# Designing an antibody Fv against YtxJ

The target is the bacillithiol system redox-active protein YtxJ from Flavobacteriales: MGWFNKSSFNWTNIVSFNNLEDFMKLSYDHKLLLFKHSTRCSISSMAKNRIEVVNQSKIENCFLLDLISYREISDKIESIFQVKHESPQVLIIKDGKCIQHLSHMEINWSNIN

The starting Fv, numbered sequentially along each chain: VH: QVQLVQSGAEVKKPGSSVKVSCKASGGSISNFEVSWVRQAPGQGLEWMGWINAFIDKTNYAQKFQGRVIITADESSNTAYMELNSLKSEDTAVYYCAKRGFVSSSSSSPGTPGALDIWGQGTMVTVSS VL: DIVLTQTPLSLPVSLGDQASISCRSSQSLLDSDGNTNLHWYLQKPGQSPKLLIYKVSNRLSGVPDRFSGSGSGTDFTLKISRVEAEDLGVYFCSQSGKNNIYTFGAGTKLELK

A model of the two together, with the target as the first chain:
């Protein structure tokens, strides 16, 4: 019986402005992935599933934002990283700046540098 | 459009300190890193350090570690650079500058890391 | 500790001449994300430096097309196809590397013969 390896992929949730501050601080030590997820959207769920494949992961530190619950945090992310909001969207953050972003069907490890 | 306006020129004695202000308009200073760069008369540009006001994180050039303090006050939308134990070789124009915008696509170049908006400069003269 | 070496330090020209300015880095400026963070600034007499070209070859909006940047790895060039009076001043190359540490070349003064 084979193990489904998806559950060993760990998300850290961003649910507060304090979490966003900690995320930004951590970006100065590590390359980070931020997934902006719409829980009401099948395209967003499909994109999230594509990232959750552990064997393809290029980034250890992955963060999840629920866009339905945390619109104020999503707005702040748009302003501090200067990336137009899209849903779903992945931001790659390093040294306090967004170095790459992907949206919708582009969201795949093969498109992440 | 973000603009950066600096405090006026200062004349200081050796051994004293100076604190230069950099007021942002057209955007919150918590939305970008502010760097400080100086230029001695007739010489090139020298990076001193930066602040990320959102997380209150600073990074200083090793040359200035222990003498420079960079702070920000979000309520006044102003960044500050304080240089202590002034010497005659600290006579320079001091600039604040903003780190540029992030790219807008998966492979699009932005201006990340480039200093895209500069203050007008503040002359600091250190003489006995 | 990346060192940028500009040549020449002084470049006397006549208006209408082509000008070429070299910037050489002590180590490759290609980062692990595929970016080459080499920038060019112009400081006109009595003014603050202004960003001219970012990431080797990208002109900032409003910069005339007579300016072009090129290079890779450790060797970079700024060219001005036909020098105008407004182009006079000091040109700096700069890198923005790991931990957002900045270094500048010593500058090249473009001046009339």
């Amino acid at each position: 019986m084979g193990w489904f390896n998806k559950s060993s992929f760990n998300w850290t949730n961003i649910v507060s402005f304090n979490n966003l501050e900690d995320f930004m601080k951590l970006s100065y030590d590590h390359k980070l992935l931020l997934f902006k997820h719409s829980t009401r959207c099948s395209i967003s769920s499909m994109a999230k599933n594509r990232i959750e494949v552990v064997n393809q992961s290029k980034i250890e530190n992955c963060f999840l934002l629920d866009l339905i619950s945390y619109r104020e945090i999503s707005d702040k992310i748009e302003s501090i990283f200067q990336v137009k909001h899209e849903s779903p969207q992945v931001l790659i953050i390093k040294d306090g700046k967004c170095i790459q972003h992907l949206s919708h069907m582009e969201i795949n490890w093969s498109n992440i540098n | 459009q973000v603009q950066l306006v600096q405090s006026g020129a200062e004349v200081k004695k050796p051994g004293s300190s100076v604190k230069v202000s950099c007021k942002a308009s057209g955007g919150s200073i918590s939305n970008f890193e502010v760097s400080w760069v100086r230029q001695a008369p007739g010489q090139g540009l020298e990076w001193m350090g930066w602040i990320n006001a959102f997380i209150d994180k600073t990074n200083y050039a090793q040359k200035f570690q222990g003498r420079v303090i960079i702070t920000a006050d979000e309520s006044s939308n102003t960044a500050y650079m304080e240089l202590n134990s002034l010497k005659s070789e600290d006579t320079a124009v001091y600039y604040c500058a903003k780190r540029g915008f992030v790219s807008s696509s998966s492979s699009s170049p932005g201006t990340p890391g480039a200093l895209d908006i500069w203050g007008q400069g503040t002359m600091v003269t250190v003489s006995s | 500790d990346i060192v940028l070496t500009q040549t020449p330090l002084s470049l006397p020209v006549s208006l209408g001449d082509q000008a070429s300015i070299s910037c050489r880095s002590s180590q490759s400026l290609l980062d692990s994300d595929g970016n080459t963070n080499l920038h060019w600034y112009l400081q006109k007499p009595g003014q603050s430096p202004k960003l001219l070209i970012y990431k080797v070859s990208n002109r900032l909006s409003g910069v005339p097309d007579r300016f072009s940047g090129s290079g890779s790895g450790t060797d970079f060039t700024l060219k001005i196809s036909r020098v105008e009076a407004e182009d006079l001043g000091v040109y700096f190359c700069s890198q923005s590397g790991k931990n957002n540490i900045y270094t500048f070349g010593a500058g090249t003064k473009l001046e009339l013969k």

All structures here are computed, and every verdict on binding is a prediction from a modeled interface, not a measurement.

## The heavy chain at target Y28 and H101

Trial 1 makes the heavy-chain change E33Y in CDR-H1 and comes out far behind the starting design in the prediction. The glutamate hydrogen-bonds to target Y28. With tyrosine there is no reliable pose to inspect, so we can only suspect that the ring is too bulky or the charge is missed.

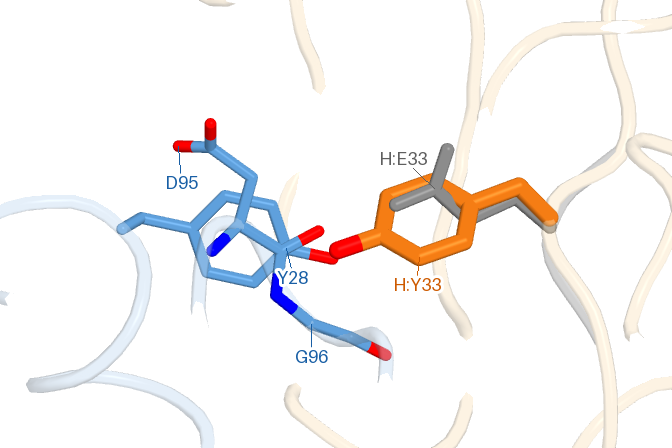
Heavy-chain E33Y laid onto the earlier pose near target Y28, D95 and G96, with the old side chain gray, the new one orange and the target's residues blue. These views use one predicted model apiece and draw its polar contacts as dashes; the text counts only contacts that most of the models share.

In trial 2, heavy-chain S105R in CDR-H3 comes out about level with the start. The serine's backbone hydrogen-bonds to target H101, whereas the arginine only grazes that residue. The bond from heavy-chain E33 to target Y28 also disappears, at no evident cost.

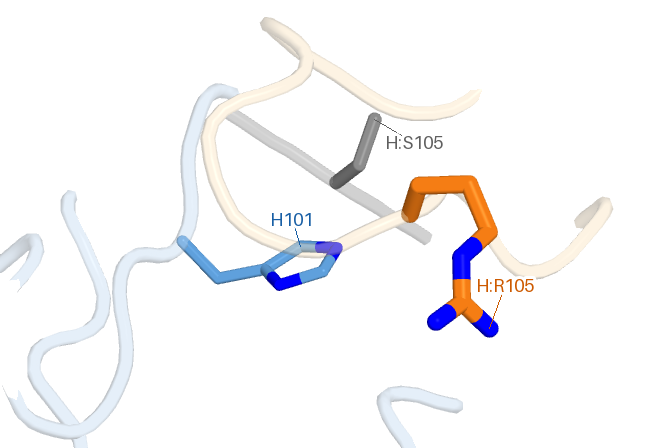
Heavy-chain S105R beside target H101.

Trial 3 puts lysine in the same place, heavy-chain S105K, and the prediction again hardly moves. The backbone bond gives way to glancing contact with target H101 and S103, and heavy-chain E33 and N52 both lose their bonds to target Y28. Neither long, positive side chain seems to find a useful partner, so the start remains the reference.

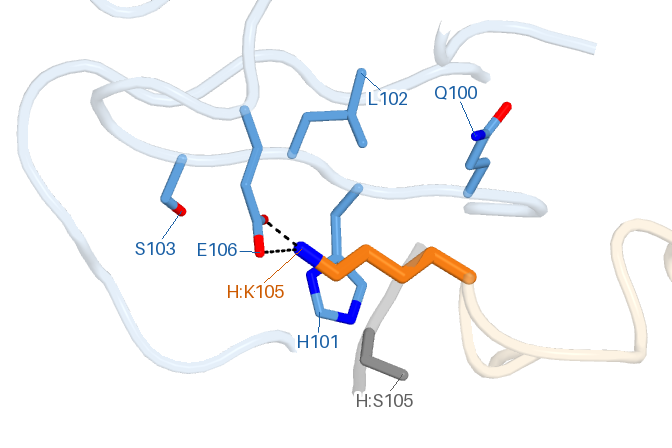
Heavy-chain S105K with target Q100, H101, L102, S103 and E106.

Heavy-chain P109S, farther along CDR-H3, comes out ahead in the prediction in trial 4 and becomes the reference. The proline has no steady contact, and the serine merely brushes target I99, Q100 and H101. Such light contact hardly explains the gain. Removing proline's backbone constraint may help the loop settle against this target strand.

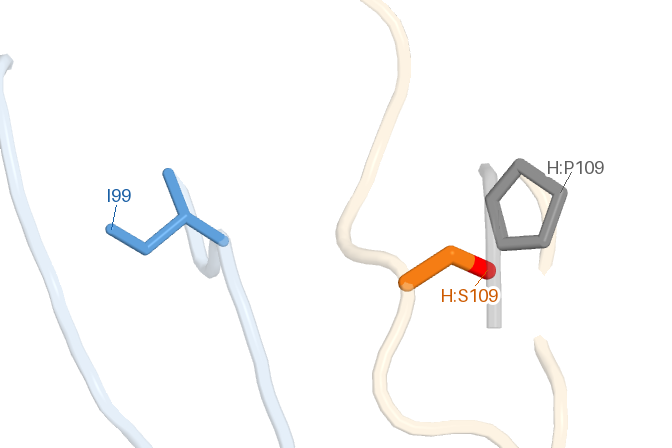
Heavy-chain P109S near target I99, with the old binder laid onto the new pose.

## The target helices and the K97 strand

Trial 5 tests heavy-chain F54L in CDR-H2, which draws level with the reference in the prediction. Phenylalanine lies against target L20, E21, M24, K76 and I80, all in helices. The smaller leucine keeps only E21 and M24, while heavy-chain S106 gains a backbone bond to target H101. This largely hydrophobic patch appears to accept either side chain, and F54 stays.

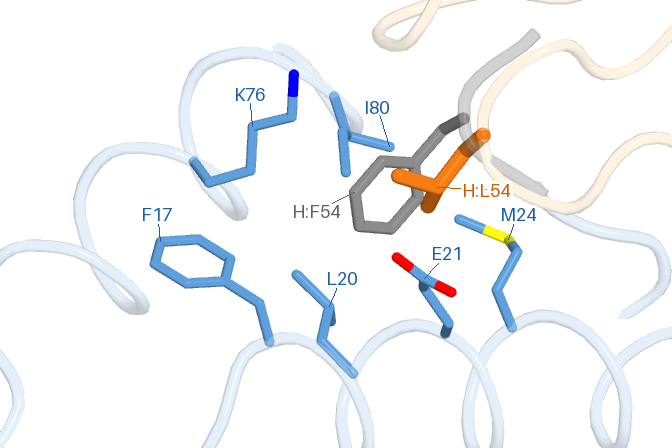
Heavy-chain F54L among target F17, L20, E21, M24, K76 and I80.

Trial 6 combines heavy-chain R99D + F101G in CDR-H3 and comes out ahead in the prediction, so both changes enter the reference. The arginine had bonded to the backbone of target G96 while pressing against target K97, placing positive charge beside positive charge. The aspartate contacts K97 only lightly, but heavy-chain E33 now forms a salt bridge with that lysine.

Glycine, meanwhile, gives up the phenylalanine's packing on target I80, F81 and Q82, leaving a faint contact with Q82, and light-chain S32 loses a hydrogen bond to target K94. Relief of charge repulsion is a plausible reason for the gain, but glycine may also free the loop, and neither change is tested alone.

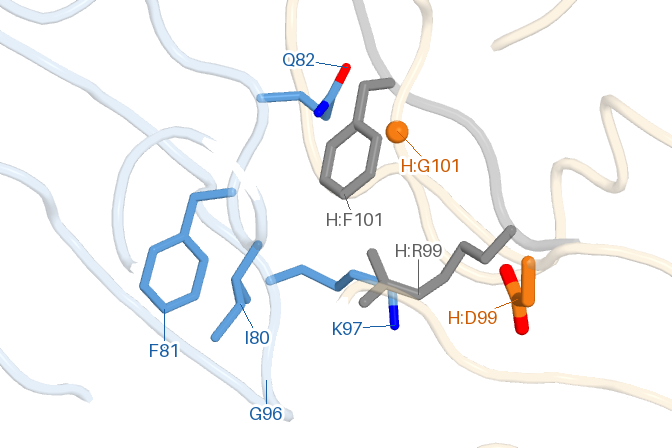
Heavy-chain R99D + F101G with target I80, F81, Q82, G96 and K97.

With heavy-chain G110S in CDR-H3, trial 7 ends in a predicted tie. The glycine skims target F81, K97 and C98. Serine rests against K97 and makes a backbone-to-backbone hydrogen bond with C98, yet the closer fit brings no clear advantage and is not kept.

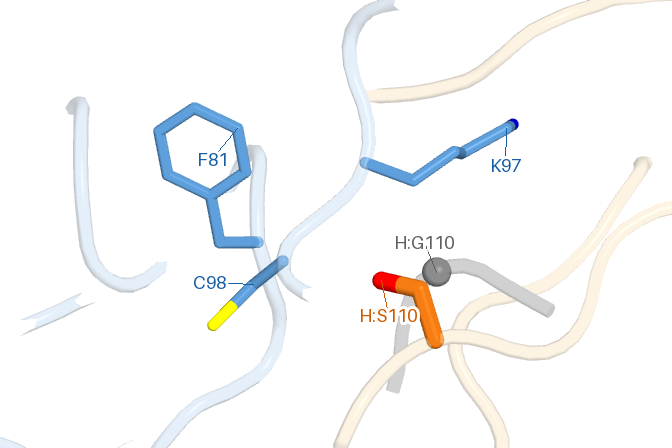
Heavy-chain G110S next to target F81, K97 and C98.

Trial 8 pairs heavy-chain S30Q + V102H, in CDR-H1 and CDR-H3, and comes out neither ahead nor behind. Glutamine trades the serine's hydrogen bond to target K76 for slight contact with K76 and I80. Where valine only grazed target Q82, histidine packs against target V83 and H101 and hydrogen-bonds to the latter. A loss and a gain may cancel, or both may matter little. The reference stands.

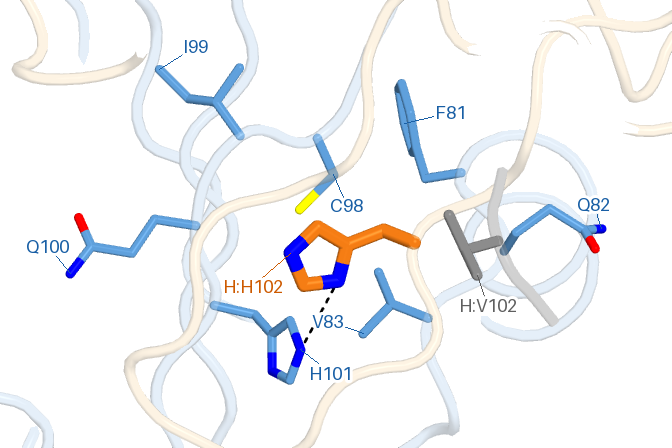
Heavy-chain V102H near target F81, Q82, V83 and C98 through H101, with the old binder laid onto the new pose.

## The charged patch at target D95 and K97

In trial 9, heavy-chain E33L + D99A falls far behind in the prediction. Leucine can make neither the glutamate's hydrogen bond to target Y28 nor its salt bridge to K97, and just brushes Y28. Alanine leaves K97 for a faint contact with target Q82.

The pose shifts. Heavy-chain P112 comes off target K97, while heavy-chain V102 and G110 pick up contacts with target V83 and I99, respectively. Stripping both acids from around the lysine is a likely cause of the drop, though the blame cannot be divided here.

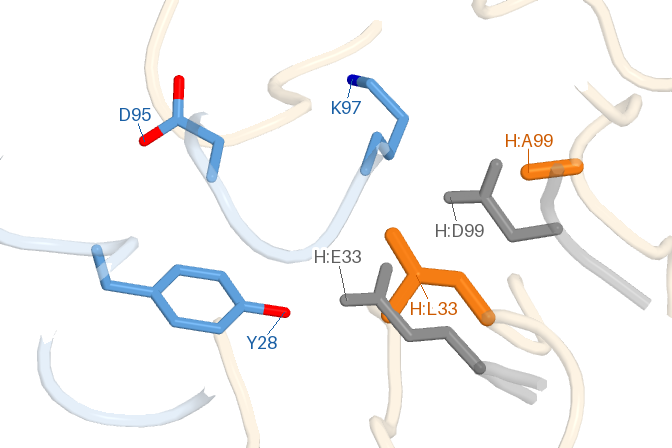
Heavy-chain E33L + D99A with target Y28, D95 and K97.

Trial 10 moves to CDR-L3 with light-chain N100Q, which leaves the prediction essentially unchanged. In this reference the asparagine sits at the fringe of target Y28 and D95. The longer glutamine reaches D95, packing against it and forming a hydrogen bond, but an exposed polar bond may offer little over contact with water. N100 is retained.

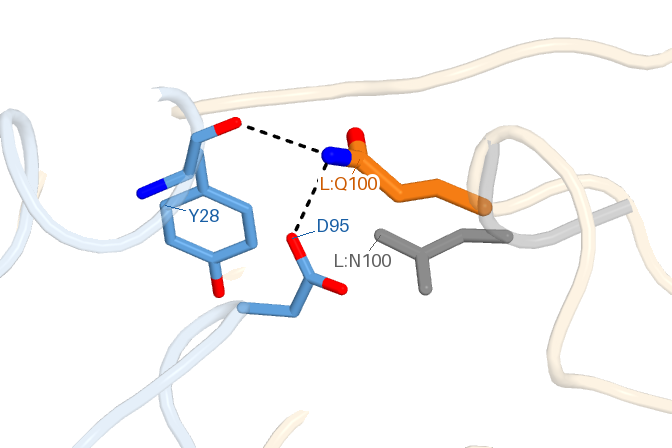
Light-chain N100Q beside target Y28 and D95.

Heavy-chain D99S comes out behind in the prediction in trial 11. The aspartate's light touch on target K97 is gone, serine finds no steady partner, and heavy-chain E33 loses its bond to target Y28. New contacts from heavy-chain V102, S107 and S108, to target V83, H101 and Q100 respectively, do not compensate. This trial isolates position 99 and suggests that negative charge near K97 helps even without tight contact.

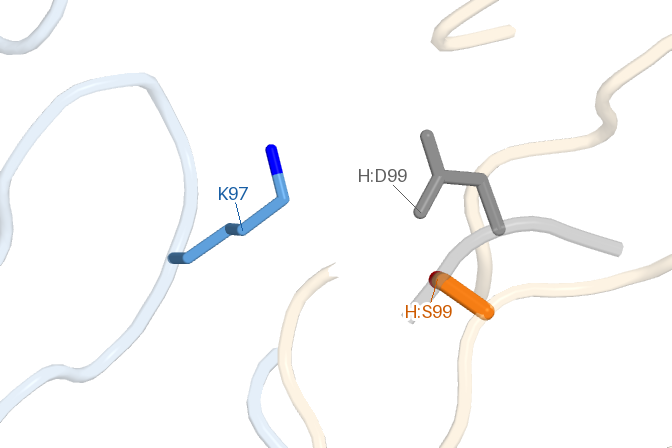
Heavy-chain D99S near target K97.

Trial 12, heavy-chain G110V, comes out on a par with the reference. Valine packs against target C98 and I99, replacing glycine's loose contacts along that strand. As with serine, there seems to be room for a small side chain but no predicted reward, so glycine stays.

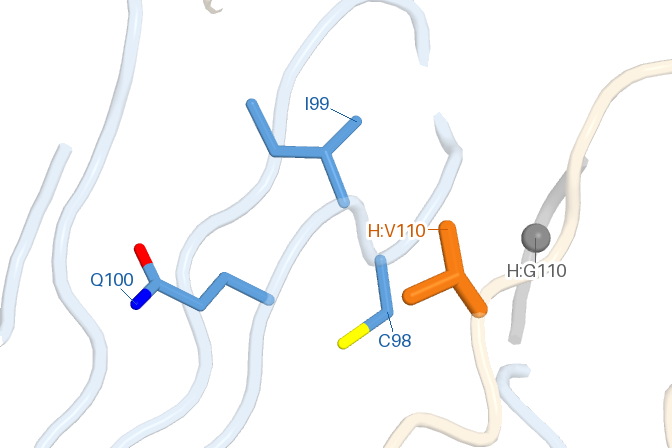
Heavy-chain G110V with target C98, I99 and Q100, the old binder laid onto the new pose.

## CDR-H1 and CDR-H2 on the helical face

For trial 13, the change is heavy-chain N31R in CDR-H1, and the prediction puts it far behind. Asparagine hydrogen-bonds to target K76 and rests on S79. Arginine instead bonds to the backbone of S79 and lies along target S79, I80 and Q82.

Heavy-chain S30 loses its own bond to K76, and light-chain D33 comes off target I99, although heavy-chain V102 gains packing on target V83 and C98. A long, positive side chain probably suits the neighborhood of K76 poorly, however much surface it covers.

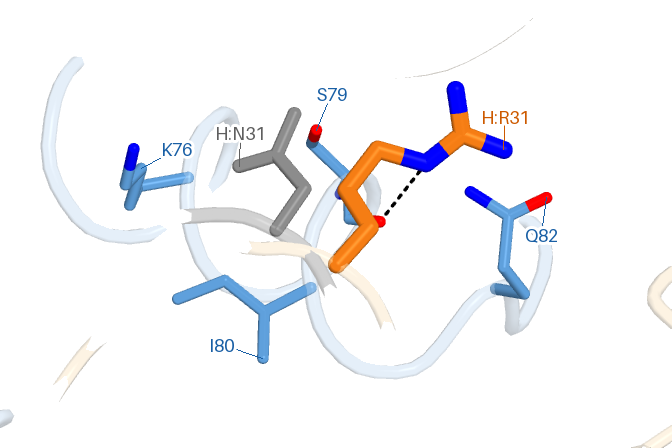
Heavy-chain N31R with target K76, S79, I80 and Q82.

Trial 14 makes heavy-chain N52F in CDR-H2, which comes out ahead in the prediction and becomes the reference. By this stage the asparagine only skims target M24 and Y28. Phenylalanine packs against M24, and heavy-chain N31 gains contact with target I80. An aromatic ring is a natural partner for methionine, and the gain likely comes from replacing an underused polar group with hydrophobic packing.

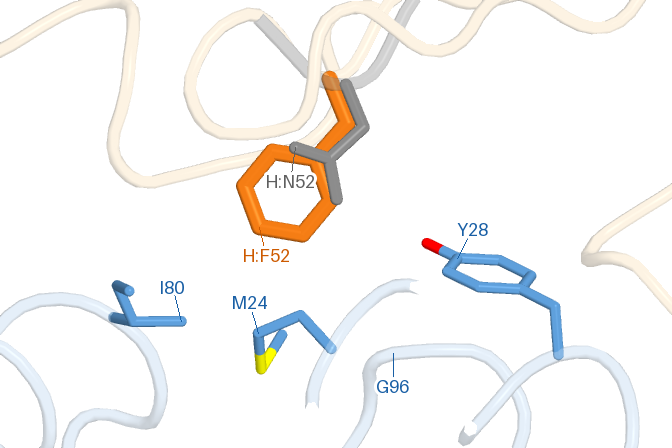
Heavy-chain N52F among target M24, Y28, I80 and G96.

## The light chain and the target loops

Light-chain N99V in CDR-L3 comes out behind in the prediction in trial 15. The asparagine's backbone hydrogen-bonds to target D95, while valine makes no lasting contact. Its neighbors let go too: light-chain K98 loses its salt bridge to D95 and its bond to the backbone of target Y28, and light-chain N100 loses its bond to the D95 backbone. Since valine has the same backbone groups, its branched side chain may be disturbing the shape of the loop.

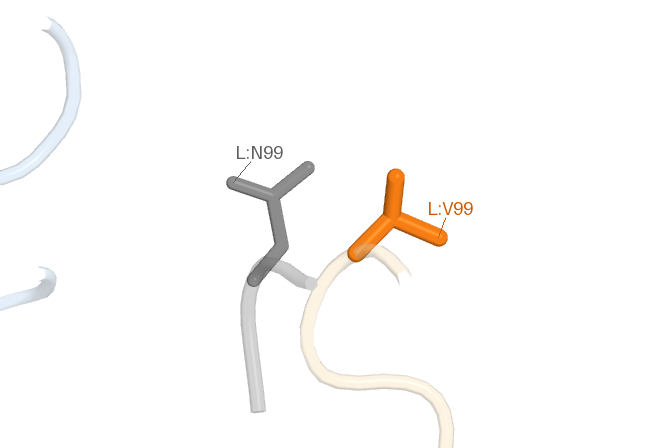
Light-chain N99V, with the old binder laid onto the new pose and no target residue close enough to be drawn.

Trial 16 introduces light-chain N37Y in CDR-L1 and lands far behind in the prediction. The asparagine has no steady target contact, and tyrosine just reaches target I99. Meanwhile, light-chain D33 loses its salt bridge to target K31, and light-chain K98 loses its links to target Y28 and D95. The larger ring may displace the light-chain loops, which would explain how a position outside the direct contacts can matter so much.

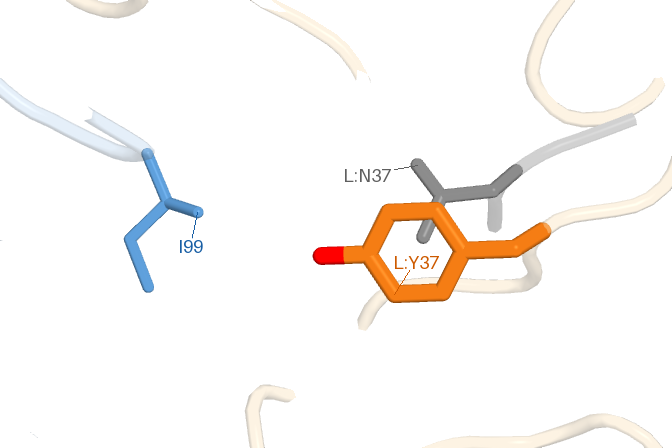
Light-chain N37Y near target I99.

## What YtxJ wants from a binder

The best design is the one from trial 14. It carries heavy-chain N52F + R99D + F101G + P109S and comes out far ahead of the start in the prediction, with a confidently modeled interface.

Its sequence is: VH: QVQLVQSGAEVKKPGSSVKVSCKASGGSISNFEVSWVRQAPGQGLEWMGWIFAFIDKTNYAQKFQGRVIITADESSNTAYMELNSLKSEDTAVYYCAKDGGVSSSSSSSGTPGALDIWGQGTMVTVSS VL: DIVLTQTPLSLPVSLGDQASISCRSSQSLLDSDGNTNLHWYLQKPGQSPKLLIYKVSNRLSGVPDRFSGSGSGTDFTLKISRVEAEDLGVYFCSQSGKNNIYTFGAGTKLELK

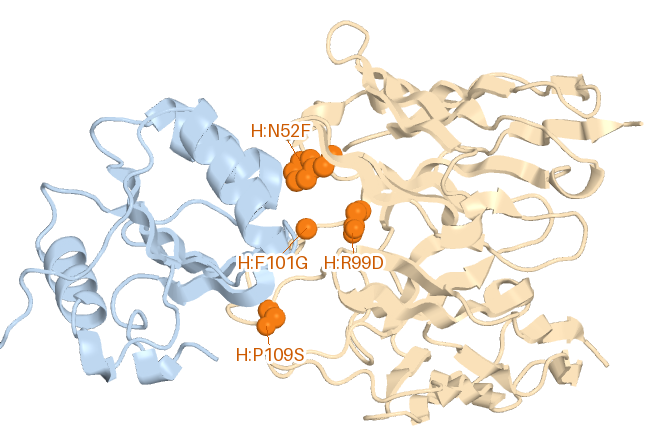
The whole final complex, with the target pale blue, the binder pale orange and the side chains that differ from the start as orange spheres.

The predictions favor hydrophobic cover for the target's helices. Heavy-chain F52, F54 and I55 gather around target M24, with leucine tolerated at 54, while heavy-chain W50, I55 and K57 pack against target Y28. At the edge of this patch, the small polar heavy-chain S30 and N31 hydrogen-bond to target K76.

They also favor complementary charges. Heavy-chain E33 and D99 both form salt bridges with target K97 in the final model, and heavy-chain P112 packs against it. Light-chain D33 pairs with target K31 and K94. Light-chain K98 pairs with target D95, supported by hydrogen bonds from light-chain N99 and N100. Within CDR-H3, serine is preferred to proline at 109, and glycine works at 101 alongside D99.

The changes to avoid, by these predictions, are removing the acids near target K97, placing arginine at heavy-chain 31, and putting valine at light-chain 99 or tyrosine at light-chain 37. Extra contacts alone are a poor guide: those added at heavy-chain 110 and light-chain 100 leave predicted binding about where it was.